# Fitting a nanobody to an archaeal PIN-domain protein

The nanobody covers a mostly helical surface, where aromatic and aliphatic side chains lie among charged ones. This surface belongs to the target, a putative nucleic acid-binding protein from Archaea that contains a PIN domain.

Target sequence: MIVIDASAIAKYVLKEEHWEQVRDYLTAEPRSLDLALAEVSNAIWKHQVIYRKISSSEAKVLFKVLQKLGADVLILESFVGYLSGATEIAVKLGLDVVFIE

Starting nanobody: EVQLQESGGGLVQAGGSLRLSCAASGRTDSIYSMGWFRQAPGKEREFVAEIRWDSGRTYYADSVKGRFTISRDNAKNTVYLQMNSLKPEDTAVYYCAAESVDNPPYYYWGQGTQVTVSS

All structures and outcomes here are computed, so experiments might tell a different story. Numbering runs sequentially along each chain, without an antibody scheme. Replacements are made in the binder's best version so far, called the template, and CDR1 to CDR3 are its binding loops.

## p.Glu50Gln and p.Asp54Tyr

Q: What does removing two CDR2 acids do?

A: The design scores below the template. Gln50 rests against target Trp19 but loses the salt bridge to target Lys15, while Tyr54 meets target Val61. Binder Arg57 also loses its bridge to target Glu58, so reduced charge pairing may be responsible.

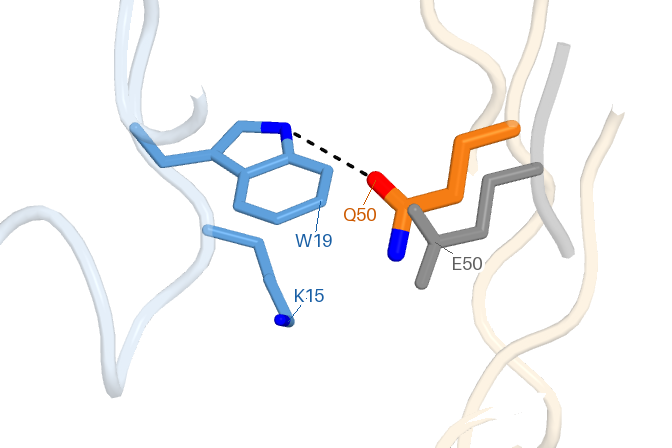
p.Glu50Gln beside target Lys15 and Trp19, with the old side chain gray, the new orange and the target blue. The close-ups each come from a single predicted structure, whose polar contacts are dashed; the text counts only contacts that most of the models share.

## p.Arg52Lys, p.Tyr59Phe, p.Pro104Arg and p.Tyr106Glu

Q: How do conservative CDR2 replacements combine with new CDR3 charges?

A: The modelled interface deteriorates, and the nanobody docks differently. Arg104 pairs with target Glu39 and Asn42, leaving proline's site at Val65, Lys68 and Leu69. Binder Phe59 moves to target Tyr51, while Lys52 and Glu106 find no lasting partners.

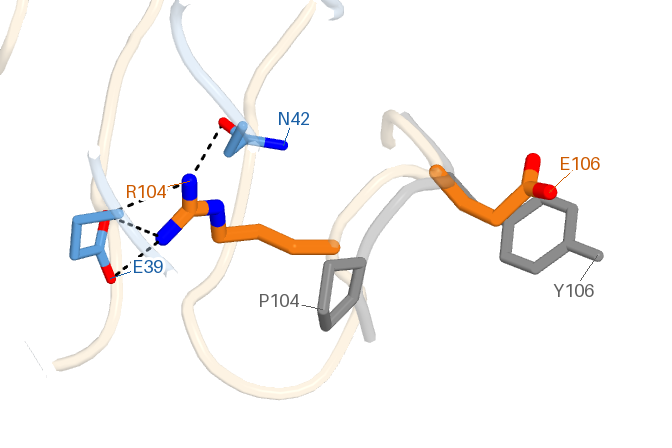
p.Pro104Arg and p.Tyr106Glu near target Glu39 and Asn42, with the template overlaid on the variant's pose.

## p.Ser33Ala, p.Asn103Arg, p.Tyr106Pro and p.Tyr107Leu

Q: What comes of one CDR1 and three CDR3 replacements?

A: This design scores far below the template and has no reliable placement. The tyrosines it removes cover target Thr27, Trp19 and Arg23. Losing their rings may matter, though no replacement is isolated.

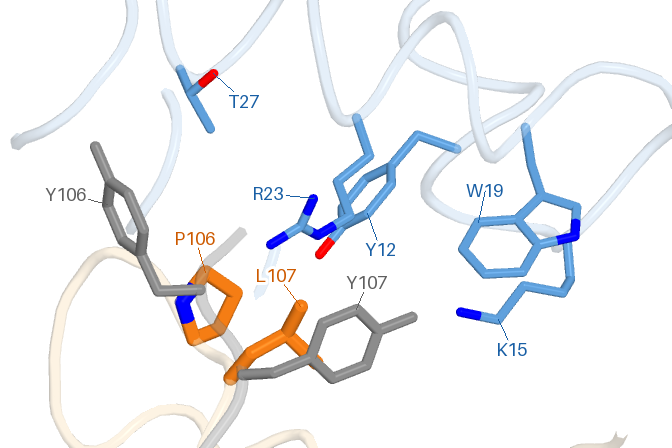
p.Tyr107Leu and p.Tyr106Pro on the template's pose, near target Trp19, Arg23 and Thr27.

## p.Asp54Val, p.Ser55Gln, p.Glu99Val and p.Asp102Ala

Q: What if CDR2 and CDR3 shed three acids and a serine?

A: The modelled interface deteriorates sharply, leaving the docking uncertain. Three of these positions only graze the target, but Glu99 hydrogen-bonds to target Tyr12 and pairs with Lys15, making its loss the likeliest cause.

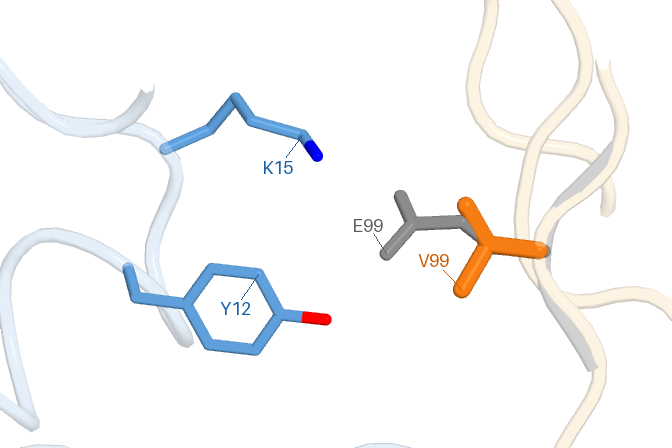
p.Glu99Val on the template's pose, near target Tyr12 and Lys15.

## p.Glu99Phe and p.Asp102Gln

Q: How does CDR3 fare with a ring and an amide for these acids?

A: The design scores well below the template, with no dependable pose. Phenylalanine can supply neither of glutamate's polar bonds to target Tyr12 and Lys15.

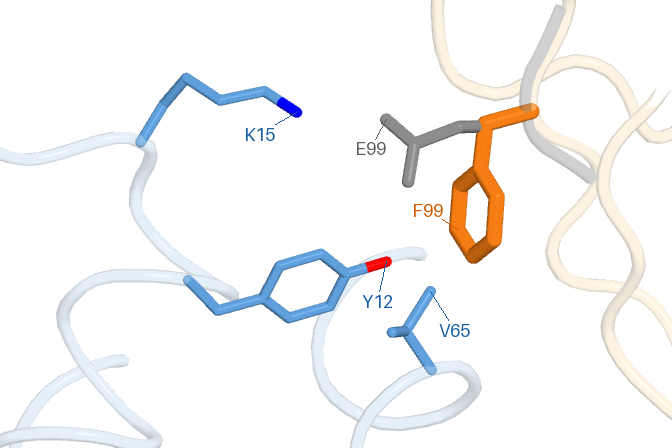
p.Glu99Phe on the template's pose, near target Tyr12, Lys15 and Val65.

## p.Asp54Glu and p.Pro105Phe

Q: What do a longer CDR2 acid and a CDR3 phenylalanine bring?

A: The modelled interface deteriorates greatly, and no clear placement emerges. In the template, Pro105 nestles against target Tyr12, Leu26 and Val73, where phenylalanine may be too bulky.

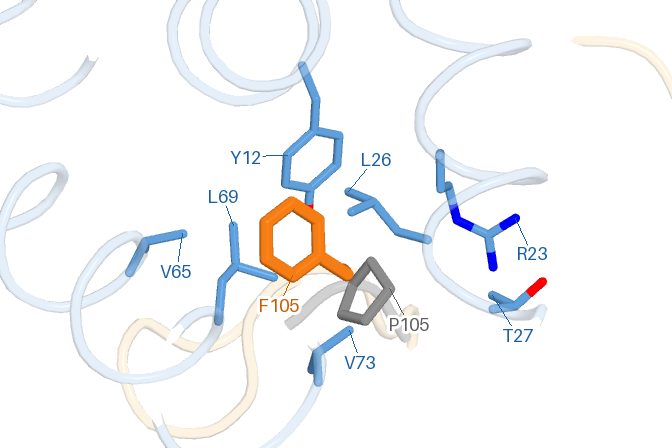
p.Pro105Phe on the template's pose, near target Tyr12, Arg23, Leu26 and Val73.

## p.Ser55Arg and p.Glu99Tyr

Q: What about arginine in CDR2 and tyrosine in CDR3?

A: The pair scores far below the template, with docking unresolved. Tyrosine can hydrogen-bond, but lacks the charge that target Lys15 appears to favor at binder position 99.

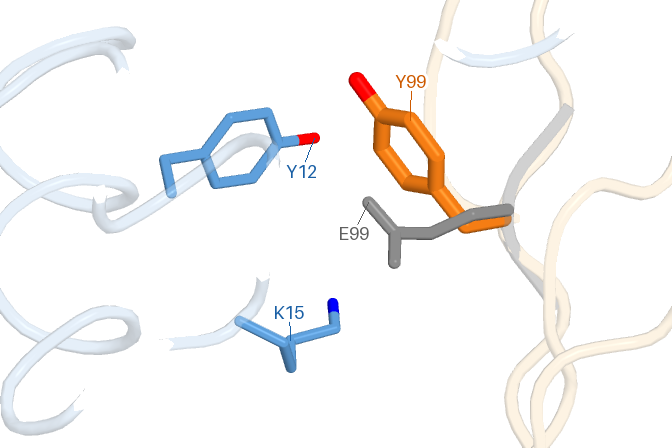
p.Glu99Tyr on the template's pose, near target Tyr12 and Lys15.

## p.Tyr32Trp and p.Tyr107Phe

Q: What happens when CDR1 and CDR3 tyrosines become other aromatics?

A: The modelled interface improves, and this becomes the template. Trp32 keeps target Val61 and Val65 and adds Tyr12, Val13, Lys15 and Leu62, while Phe107 retains target Trp19 and Arg23. The broader tryptophan probably fills its largely hydrophobic site better, although neither replacement is tested alone.

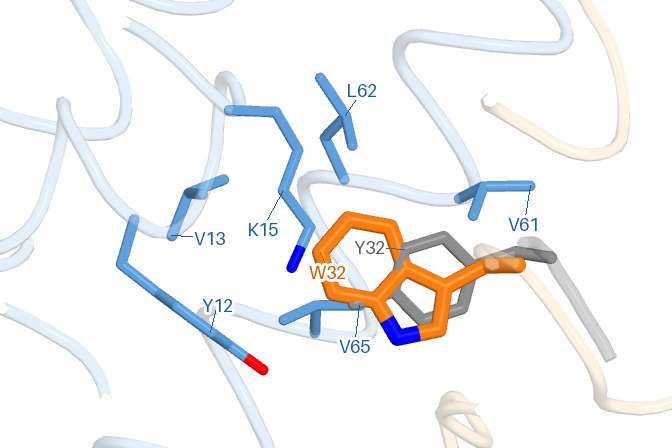
p.Tyr32Trp among target Tyr12, Val13, Lys15, Val61, Leu62 and Val65.

## p.Ser55Gly and p.Pro104Leu

Q: How do a CDR2 glycine and a CDR3 leucine fare?

A: They score below the template. Gly55 gives up a hydrogen bond to target Glu58. Leu104 keeps target Val65, Lys68 and Leu69, but both it and binder Pro105 lose target Tyr12, perhaps because Pro104 helps shape the loop.

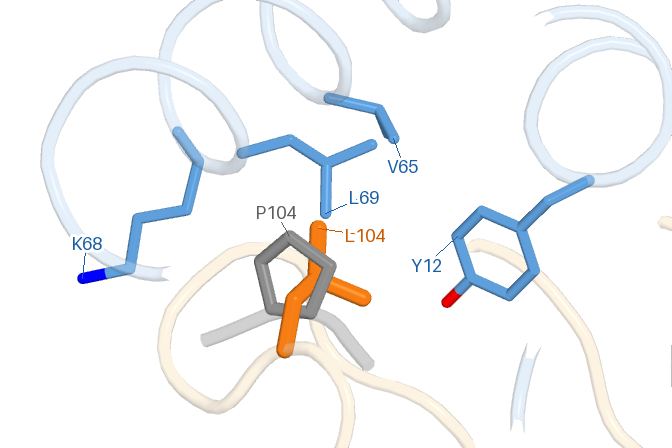
p.Pro104Leu beside target Tyr12, Val65, Lys68 and Leu69.

## p.Tyr59Trp and p.Glu99Asp

Q: What follows from a larger CDR2 ring and a shorter CDR3 acid?

A: The modelled interface deteriorates. Trp59 exchanges target Glu17, His18 and Trp19 for Lys15. Asp99 still pairs with that lysine but loses target Tyr12, suggesting that reach matters alongside charge.

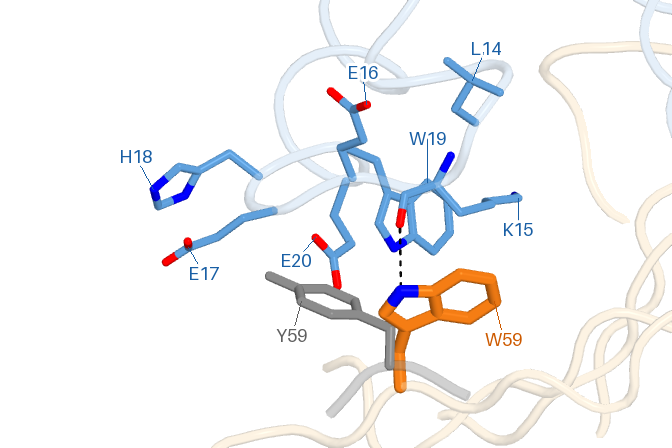
p.Tyr59Trp beside target Lys15, Glu17, His18 and Trp19.

## p.Asp54Thr and p.Glu99Asp

Q: What if the shorter acid accompanies a CDR2 threonine?

A: The design scores far below the template. Asp99 keeps both polar bonds, though it and binder Pro104 no longer press against target Tyr12. Thr54 remains peripheral. These modest changes do not explain so large a drop.

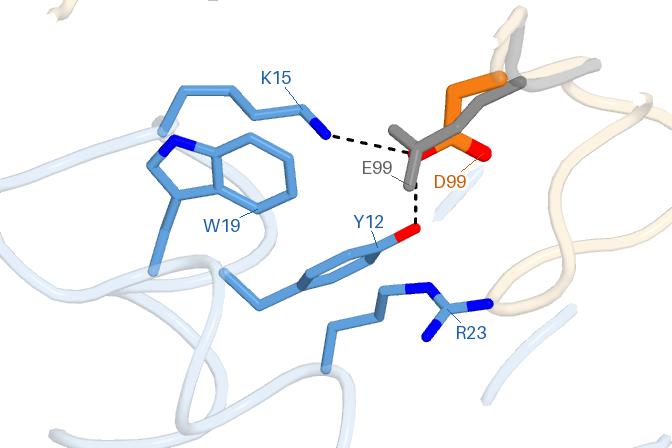
p.Glu99Asp beside target Tyr12, Lys15, Trp19 and Arg23.

## p.Arg57Trp and p.Phe107Trp

Q: What does adding tryptophan to CDR2 and CDR3 do?

A: The modelled interface deteriorates markedly. Trp57 only brushes target Leu14, and Trp107 meets the same partners as phenylalanine. Binder Tyr59 loses target Glu17 and His18, so the added bulk may disturb the surrounding fit.

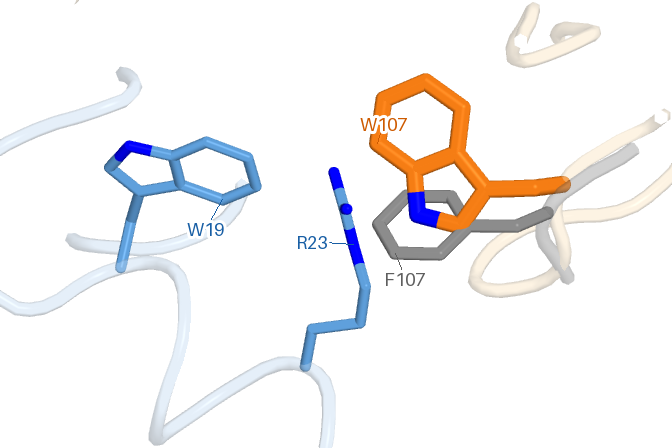
p.Phe107Trp beside target Trp19 and Arg23.

## p.Glu50Lys, p.Arg52Gly, p.Arg57Lys and p.Glu99Val

Q: What results from replacing four charged residues across CDR2 and CDR3?

A: This design scores far below the template and cannot be placed reliably. Binder Glu50, Arg52 and Glu99 all touch target Lys15 in the template. Removing both acids and adding a lysine there plausibly creates repulsion.

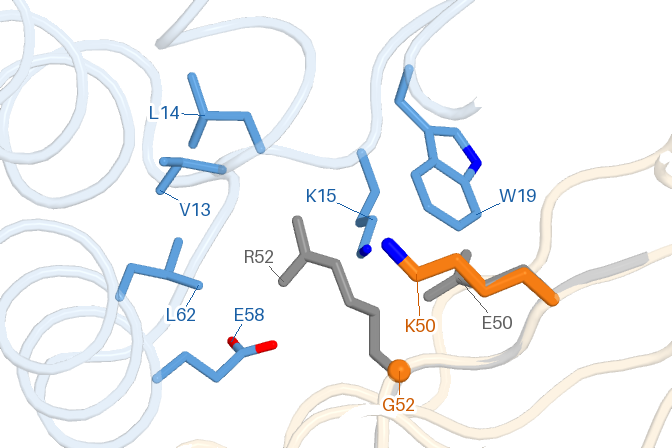
p.Glu50Lys and p.Arg52Gly on the template's pose, near target Leu14, Lys15, Trp19 and Glu58.

## p.Asp54Glu and p.Tyr59Ser

Q: How does CDR2 respond to lengthening one side chain and shrinking another?

A: The design scores above the template and takes its place. Glu54 hydrogen-bonds to target Ser57 and lies against Glu58, both of which aspartate only skims. Ser59 trades tyrosine's contacts for a hydrogen bond to target Trp19. Either replacement could account for the gain.

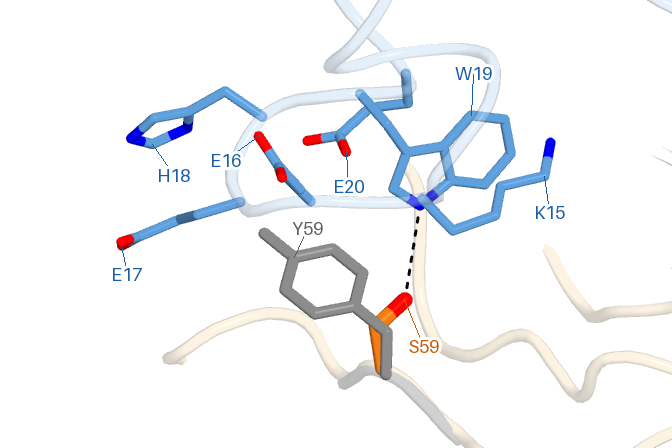
p.Tyr59Ser beside target Glu17, His18 and Trp19.

## p.Ser33Ile, p.Glu50Ser, p.Ser59Pro and p.Val101Pro

Q: What do these replacements across all three loops produce?

A: The modelled interface deteriorates steeply. Ile33, Ser50 and Pro59 all contact target Trp19, while Pro101 leaves target Lys64 and Val65 for Val61. Binder Trp32 loses target Tyr12, hinting that crowding or the prolines distort the fit.

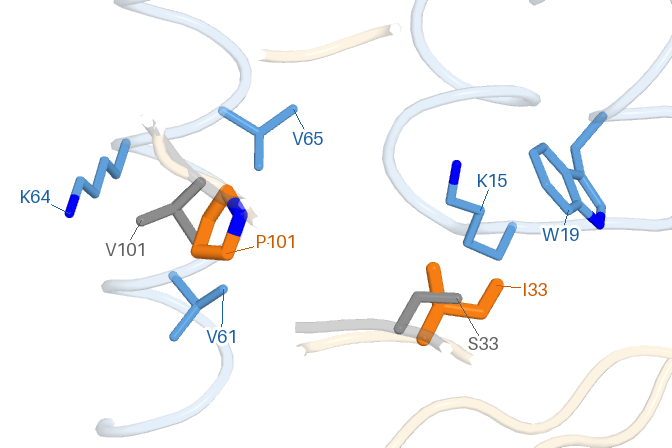
p.Val101Pro and p.Ser33Ile with target Lys15, Trp19, Val61, Lys64 and Val65.

## p.Trp53Leu, p.Ser55Gly, p.Ser59Val and p.Pro105Ala

Q: How do three CDR2 replacements combine with a CDR3 alanine?

A: The modelled interface improves, giving a new template. Ala105 keeps a backbone hydrogen bond to target Arg23 and adds one to Tyr12, possibly because alanine has the backbone NH that proline lacks. Binder Arg57 gains packing against target Ile54 and Glu58. Gly55 and Val59 surrender hydrogen bonds and Leu53 has no stable partner, so credit remains uncertain.

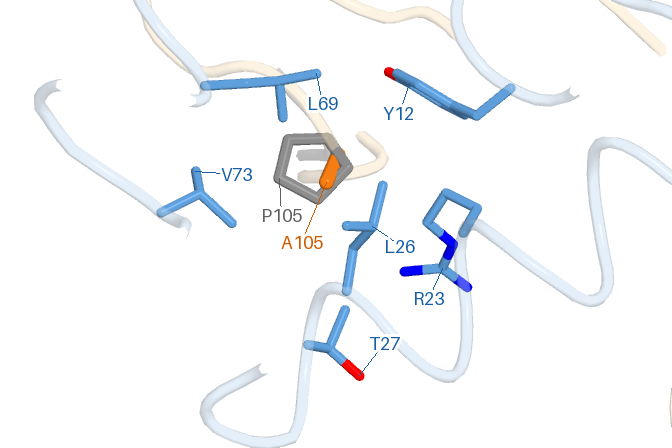
p.Pro105Ala beside target Tyr12, Arg23, Leu26 and Val73.

## p.Glu50Gln and p.Ala105Gln

Q: What does glutamine do in both CDR2 and CDR3?

A: The design scores below the template. Gln50 keeps glutamate's partners. Gln105 reaches target Val73 but loses the bond to Tyr12 and the packing against Arg23 and Leu26, suggesting that a small residue fits better.

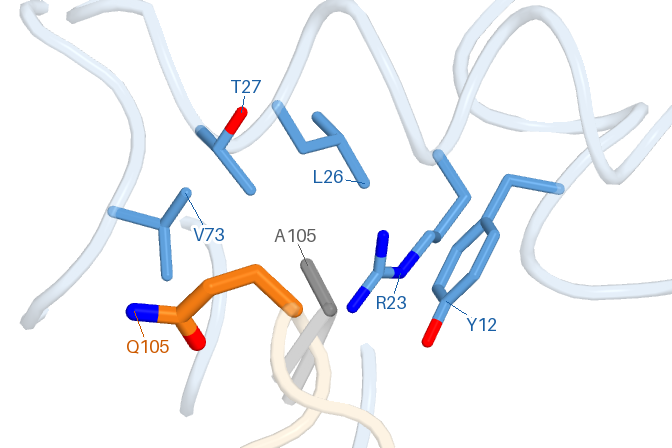
p.Ala105Gln beside target Tyr12, Arg23, Leu26 and Val73.

## What the target asks of a binder

The best design scores far above the start and has a confidently predicted interface. It carries p.Tyr32Trp, p.Trp53Leu, p.Asp54Glu, p.Ser55Gly, p.Tyr59Val, p.Pro105Ala and p.Tyr107Phe.

Final nanobody: EVQLQESGGGLVQAGGSLRLSCAASGRTDSIWSMGWFRQAPGKEREFVAEIRLEGGRTVYADSVKGRFTISRDNAKNTVYLQMNSLKPEDTAVYYCAAESVDNPAYFYWGQGTQVTVSS

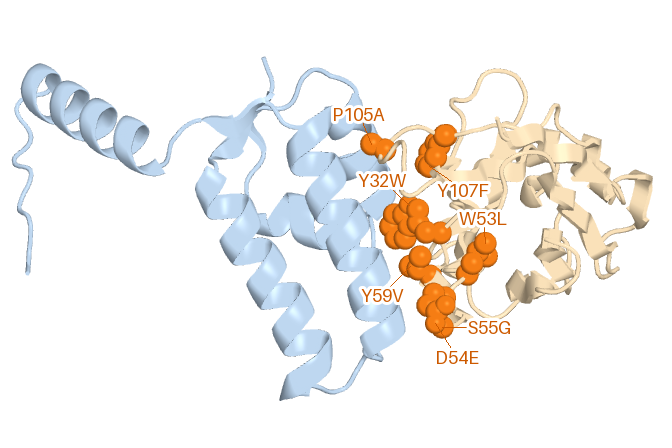
The final complex, with the target pale blue, the binder pale orange and side chains changed from the start as orange spheres.

The predictions favor a broad aromatic at binder position 32, spanning target Tyr12, Leu62 and Val65, and phenylalanine at 107 against target Trp19 and Arg23. They favor glutamate at 99 for target Tyr12 and Lys15, with binder Glu50 and Arg52 also beside that lysine. Binder Glu54 and Arg57 supply long polar side chains for target Ser57 and Glu58, while proline at 104 and small residues at 59 and 105 complete the fit.

They disfavor replacing binder Glu99, even with aspartate, removing the acid at 50, enlarging 104 or 105, and putting tryptophan at 57 and 107. Because every design combines replacements, each of these preferences is an inference.